# Mutating a nanobody against a DUF5071 domain-containing protein

The target is a DUF5071 domain-containing protein from Paenibacillaceae.

Target sequence: MSDLHTLLPRDKHDFERVNDLKNIDQLDLIKLIPELLEWLQDINWPIAIEISKLLLTVPQETIPYIRNVIAGEDDIWKEWCLRYFVMELPTELIQSLQEDIERIAYRPTKGEELEEVNITAQELLK

Starting nanobody, numbered sequentially along the chain: QVQLQESGGGLVQPGGSLRLSCAASGFTGRILFMYWVRQAPEKGLEWVSLILMKNGETYYKDSVKGRFTVSRDNAKNTLYLQMNSLKPEDAAQYYCATVVLGRLIKVYRGQGTQVTVSS

All structures and binding outcomes here are computed, and none has been checked by experiment.

1. The first mutant carries L104Y in the binder's CDR3, where the leucine rests against target M87. Binding is expected to decrease relative to the starting design, which remains the running best. The mutant cannot be placed on the target with confidence, perhaps because a rigid aromatic ring fits this spot less well than leucine.

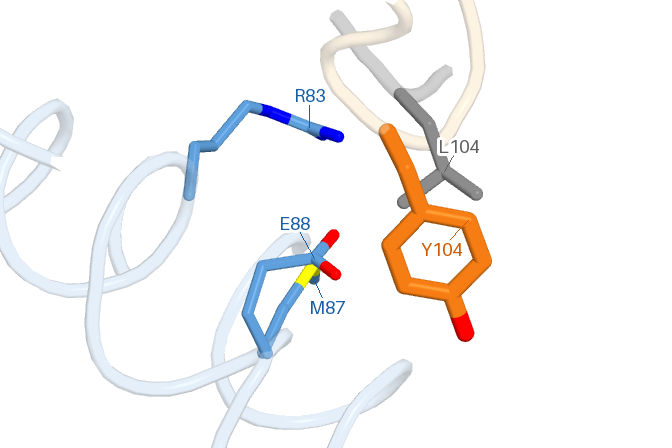
L104Y is shown near target R83, M87 and E88, with the old side chain in gray, the new one in orange and target residues in blue. In every panel, a dashed line is a polar contact in that particular model; the text follows the consensus of the predictions, so the two can differ.

2. The mutation I105N replaces a CDR3 isoleucine that lies against target I43, I49 and Y84. If it is applied, predicted binding goes down. No reliable complex emerges, and the likely reason is that a polar amide is a poor partner for three largely nonpolar side chains.

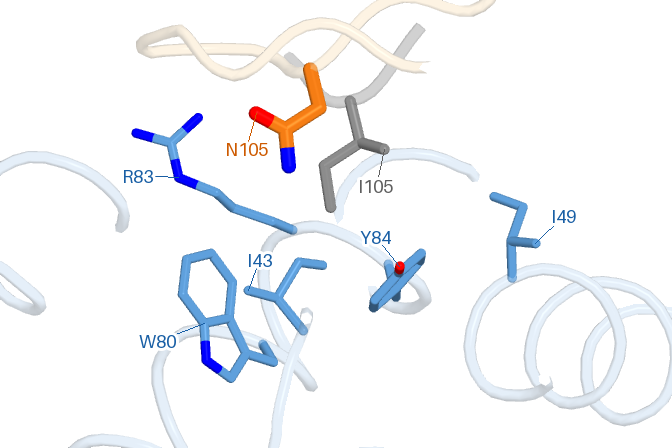
I105N is overlaid on the earlier design's pose, with target I43, I49, W80, R83 and Y84.

3. L50T and L52Q change CDR2 together. Binder L50 contacts target F15 and P46, while L52 only grazes target N44 and P46. As modeled, the pair appears to impair binding. The binding mode becomes uncertain, plausibly through loss of nonpolar cover around target P46, though neither mutation can be singled out.

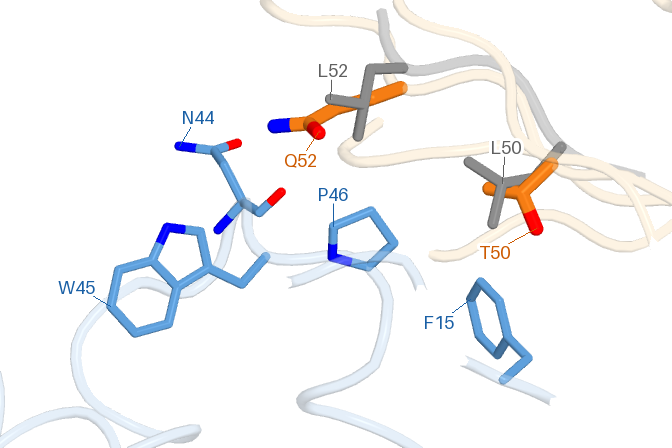
L50T and L52Q are overlaid on the earlier design's pose, with target F15, N44, W45 and P46.

4. K106R exchanges one basic residue for another in CDR3, where the lysine makes no lasting contact with the target. The predicted binding outlook is positive, and this mutant becomes the running best. R106 forms a salt bridge with target E88, probably because arginine's longer reach and broad guanidinium group engage the carboxylate more readily.

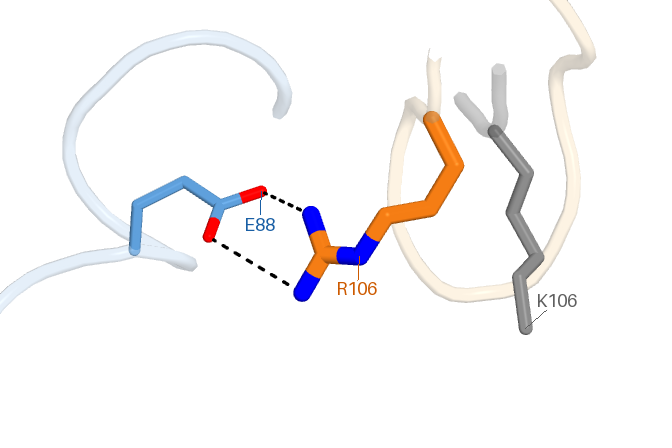
K106R is shown with target E88.

5. L101V shortens a CDR3 leucine that touches target I43 and W80. Binding is expected to stay about level with the running best, so the leucine is kept. Valine still meets I43 but no longer reaches W80, which suggests that a smaller branched hydrocarbon is enough here.

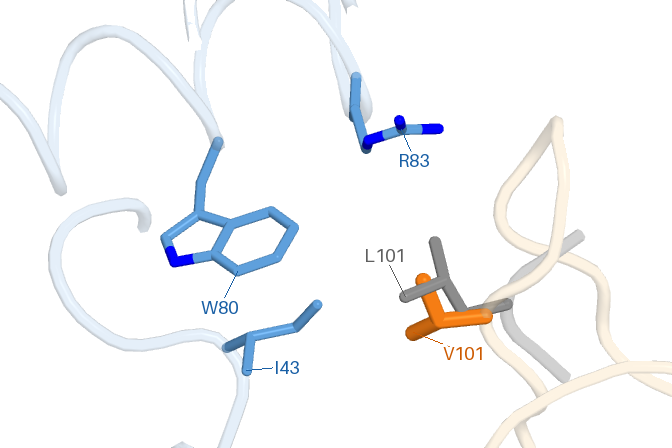
L101V is shown with target I43, W80 and R83.

6. L101M puts an unbranched side chain in place of the same leucine, next to target I43 and W80. With this mutation, predicted binding goes down sharply. The model finds no convincing placement for the binder. Since methionine is also nonpolar, the position may need the compact, branched shape that leucine and valine share.

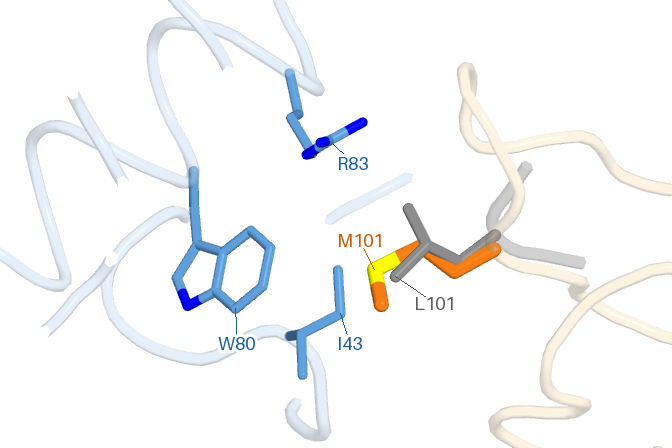
L101M is shown with target I43, W80 and R83.

7. G102E and R106W both alter CDR3. The backbone of binder G102 hydrogen-bonds to target R83, and binder R106 pairs with target E88. The modeled combination appears to impair binding severely, leaving no dependable structure. Tryptophan cannot form the salt bridge, and replacing glycine may strain the loop, so either could be responsible.

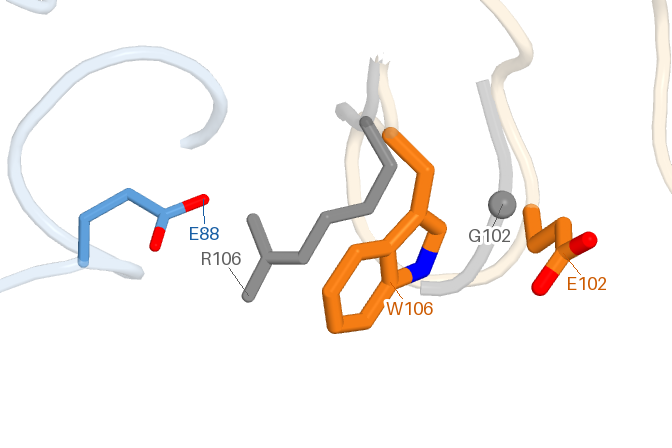
G102E and R106W are overlaid on the earlier design's pose, with target E88.

8. I105V removes one carbon from the CDR3 isoleucine, which in the running best touches target I49, R83 and Y84. The predicted outlook is negative. Valine keeps I49 and Y84 but loses R83. Together with I105N, this suggests that both the nonpolar character and the full length of isoleucine matter.

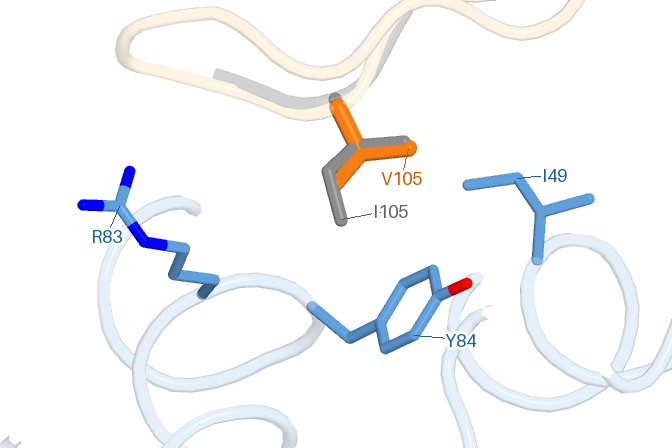
I105V is shown with target I49, R83 and Y84.

9. N55D adds a negative charge in CDR2, at an asparagine with no persistent target contact. Binding is expected to increase, and N55D joins K106R in the running best. The aspartate makes no persistent contact either, so the contacts do not explain the gain.

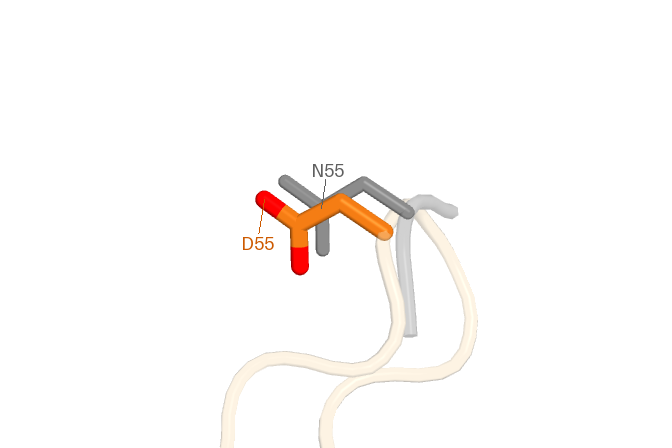
N55D is shown, with no target residue near enough to draw.

10. L32K replaces a CDR1 leucine that leans on target I43. If it is applied, predicted binding drops steeply. The binder has no well-defined position, and a plausible cause is the cost of stripping water from a charged amine beside a hydrocarbon side chain.

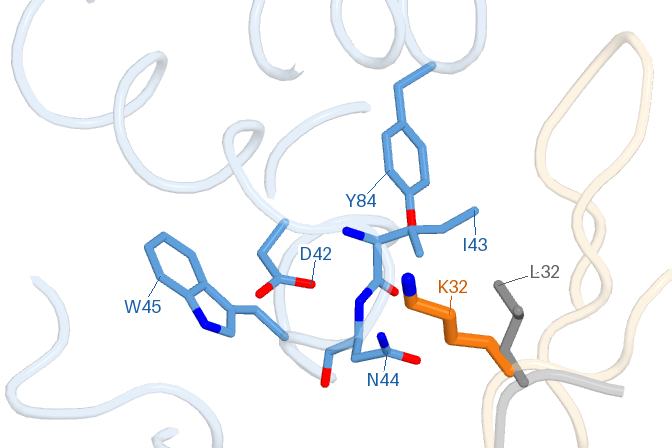
L32K is overlaid on the earlier design's pose, with target D42, I43, N44, W45 and Y84.

11. E57I and Y59L are paired in CDR2. Binder E57 just brushes target K12, whereas Y59 hydrogen-bonds to K12 and lies against both K12 and H13. In the model, the pair appears to weaken binding greatly, and its contacts cannot be assigned with confidence. Losing the tyrosine's ring and hydroxyl is a reasonable explanation, but removing an acid near the lysine may also contribute.

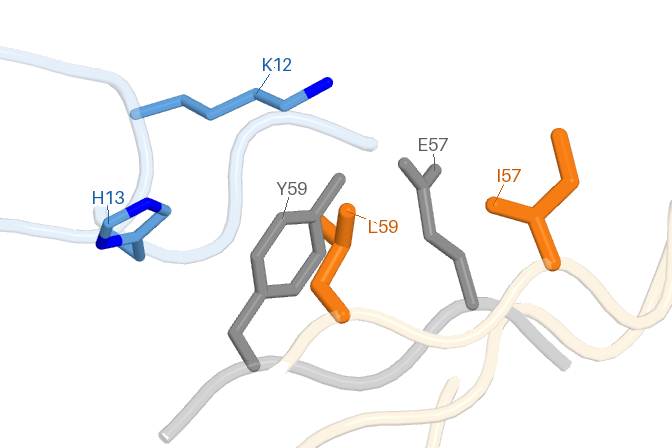
E57I and Y59L are shown with target K12 and H13.

12. L101E and L104R put charges in place of two CDR3 leucines, the first touching target I43 and W80 and the second target M87. The predicted outlook is strongly negative. No trustworthy arrangement results. Both charges would face nonpolar partners, which probably disfavors them, although their separate effects are unknown.

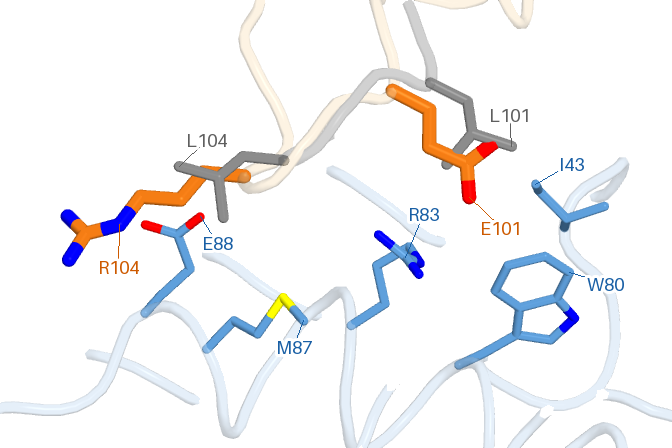
L101E and L104R are shown with target I43, W80, R83, M87 and E88.

13. K54T shortens a CDR2 lysine that rests on target N44. Binding is expected to decrease relative to the running best. Threonine does form a hydrogen bond to N44, but this apparently fails to repay the loss of the lysine's packing or charge. An interface hydrogen bond often replaces one to water, so its net value can be small.

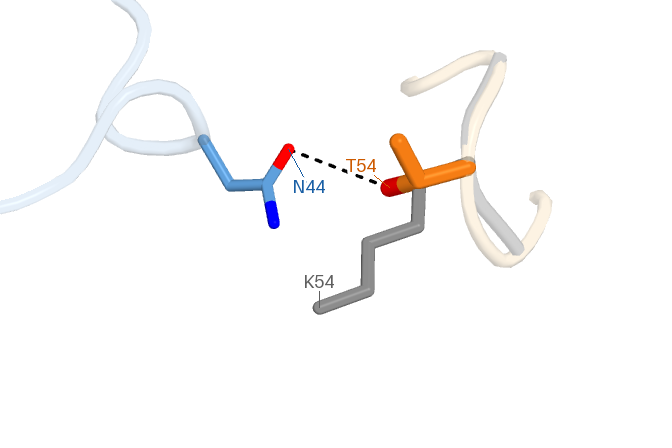
K54T is shown with target N44.

14. L52K changes a CDR2 leucine that now sits against target P46. With lysine there, predicted binding falls a long way. The model does not settle on a complex. As the earlier mutant containing L52Q also hinted, the proline ring seems to favor a nonpolar neighbor.

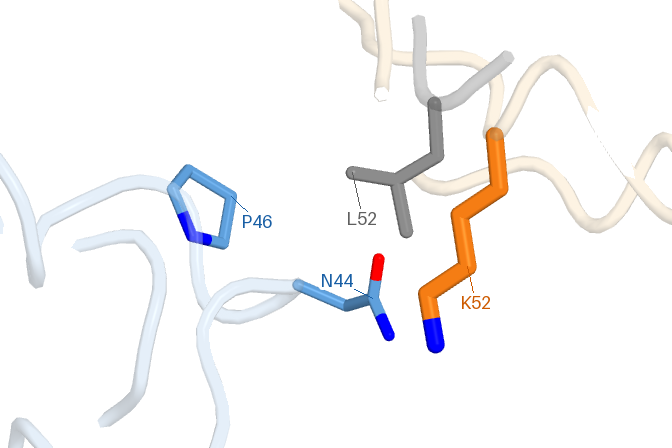
L52K is shown with target N44 and P46.

15. L101D introduces a short acid where the CDR3 leucine meets target I43 and W80. The modeled mutation appears to impair binding severely. No reliable binding mode remains, probably because these nonpolar neighbors offer a carboxylate little in exchange for the water it sheds.

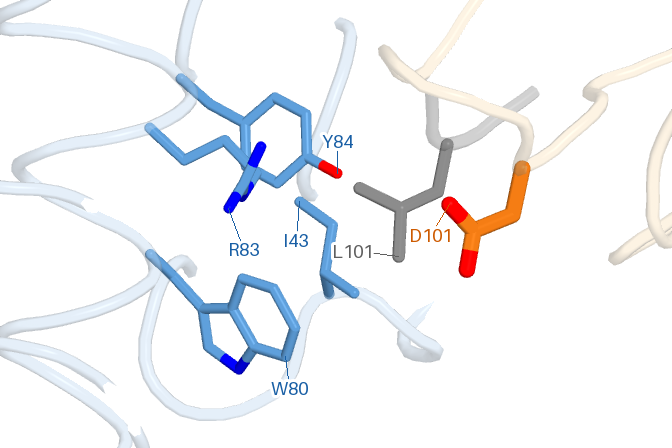
L101D is shown with target I43, W80, R83 and Y84.

16. L101Q places a neutral amide at that same contact with target I43 and W80. The predicted outlook is strongly negative, and the binder's placement is again uncertain. Charge alone therefore cannot explain the losses at this position. A preference for branched hydrocarbons fits all the substitutions tried there.

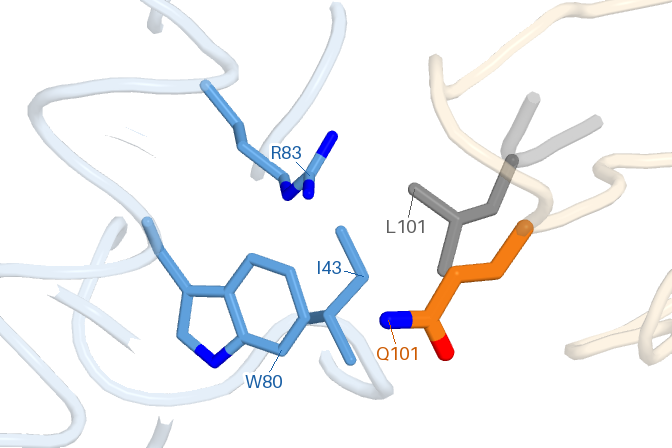
L101Q is shown with target I43, W80 and R83.

17. Y59F in CDR2 is combined with R103S in CDR3. Binder Y59 contacts target K12 and H13 and hydrogen-bonds to K12, while binder R103 makes a backbone hydrogen bond to target R83. If both mutations are applied, predicted binding goes down. F59 keeps the packing but loses its hydrogen bond, and S103 retains the backbone bond. The cost may come from the missing hydroxyl, the missing arginine side chain or both.

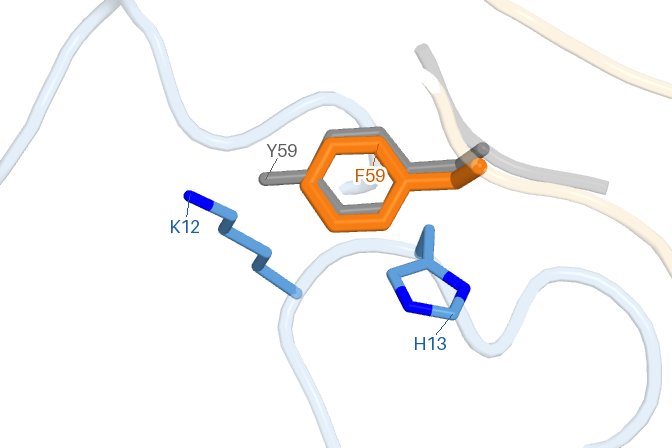
Y59F is shown with target K12 and H13.

18. I31V in CDR1 accompanies V107Q in CDR3. Binder I31 has no consistent target contact, and V107 touches target I49. As modeled, the pair appears to enhance binding greatly, and both mutations are carried forward. V31 still lacks a steady contact, while Q107 hydrogen-bonds to E50 and K53 on a target helix. Glutamine can both donate and accept hydrogen bonds, which suits this acid and base and may explain the gain, although neither mutation is tested alone.

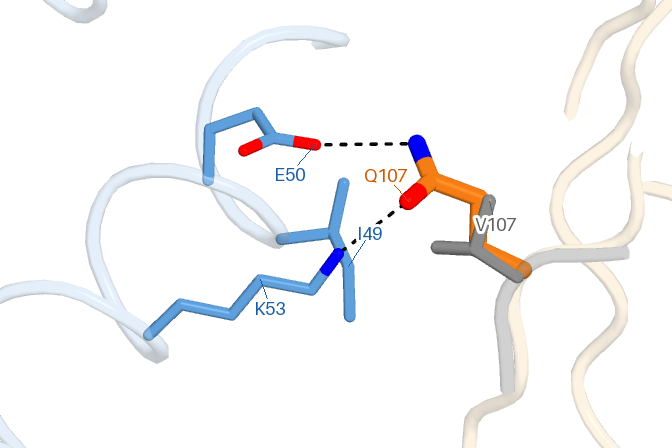
V107Q is shown with target I49, E50 and K53.

The best design overall carries I31V, N55D, K106R and V107Q. Its interface is modeled with confidence, and it is predicted to bind far better than the starting design.

Final sequence: QVQLQESGGGLVQPGGSLRLSCAASGFTGRVLFMYWVRQAPEKGLEWVSLILMKDGETYYKDSVKGRFTVSRDNAKNTLYLQMNSLKPEDAAQYYCATVVLGRLIRQYRGQGTQVTVSS

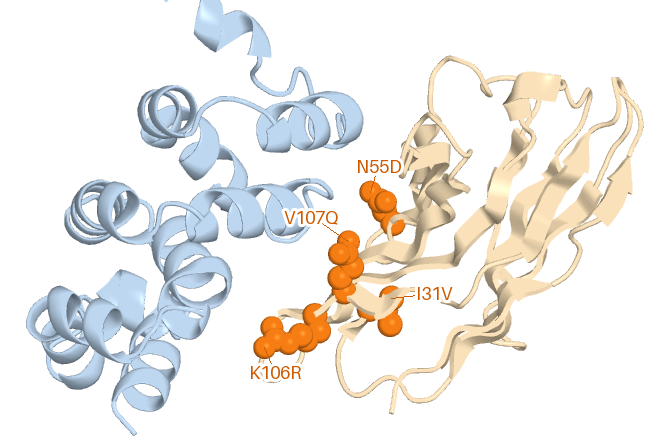
The whole final complex is shown with the target in pale blue, the binder in pale orange and the side chains that differ from the start as orange spheres.

Against this target, the predictions favor a binder with closely fitted nonpolar contacts. In CDR3, that means leucine or valine at 101 by target I43 and W80, leucine at 104 against target M87, and isoleucine at 105 against target R83 and Y84. Elsewhere, binder L32 covers target I43, binder F33, L50 and L52 meet target P46, and binder W47 and L50 contact target F15, although F33 and W47 are untested by mutation.

The predictions also favor polar side chains that reach the target's charged residues: arginine at 106 for E88, glutamine at 107 for E50 and K53, and tyrosine at 59 for K12. The preferred design keeps binder K54 against target N44, the backbone of G102 bonded to target R83, and R103 in a salt bridge with target E123. Aspartate at 55 is favored without an evident partner. The changes to avoid are charged or polar residues at the nonpolar contacts made by 32, 52, 101 and 105, and even seemingly mild changes of shape such as L101M, L104Y and I105V.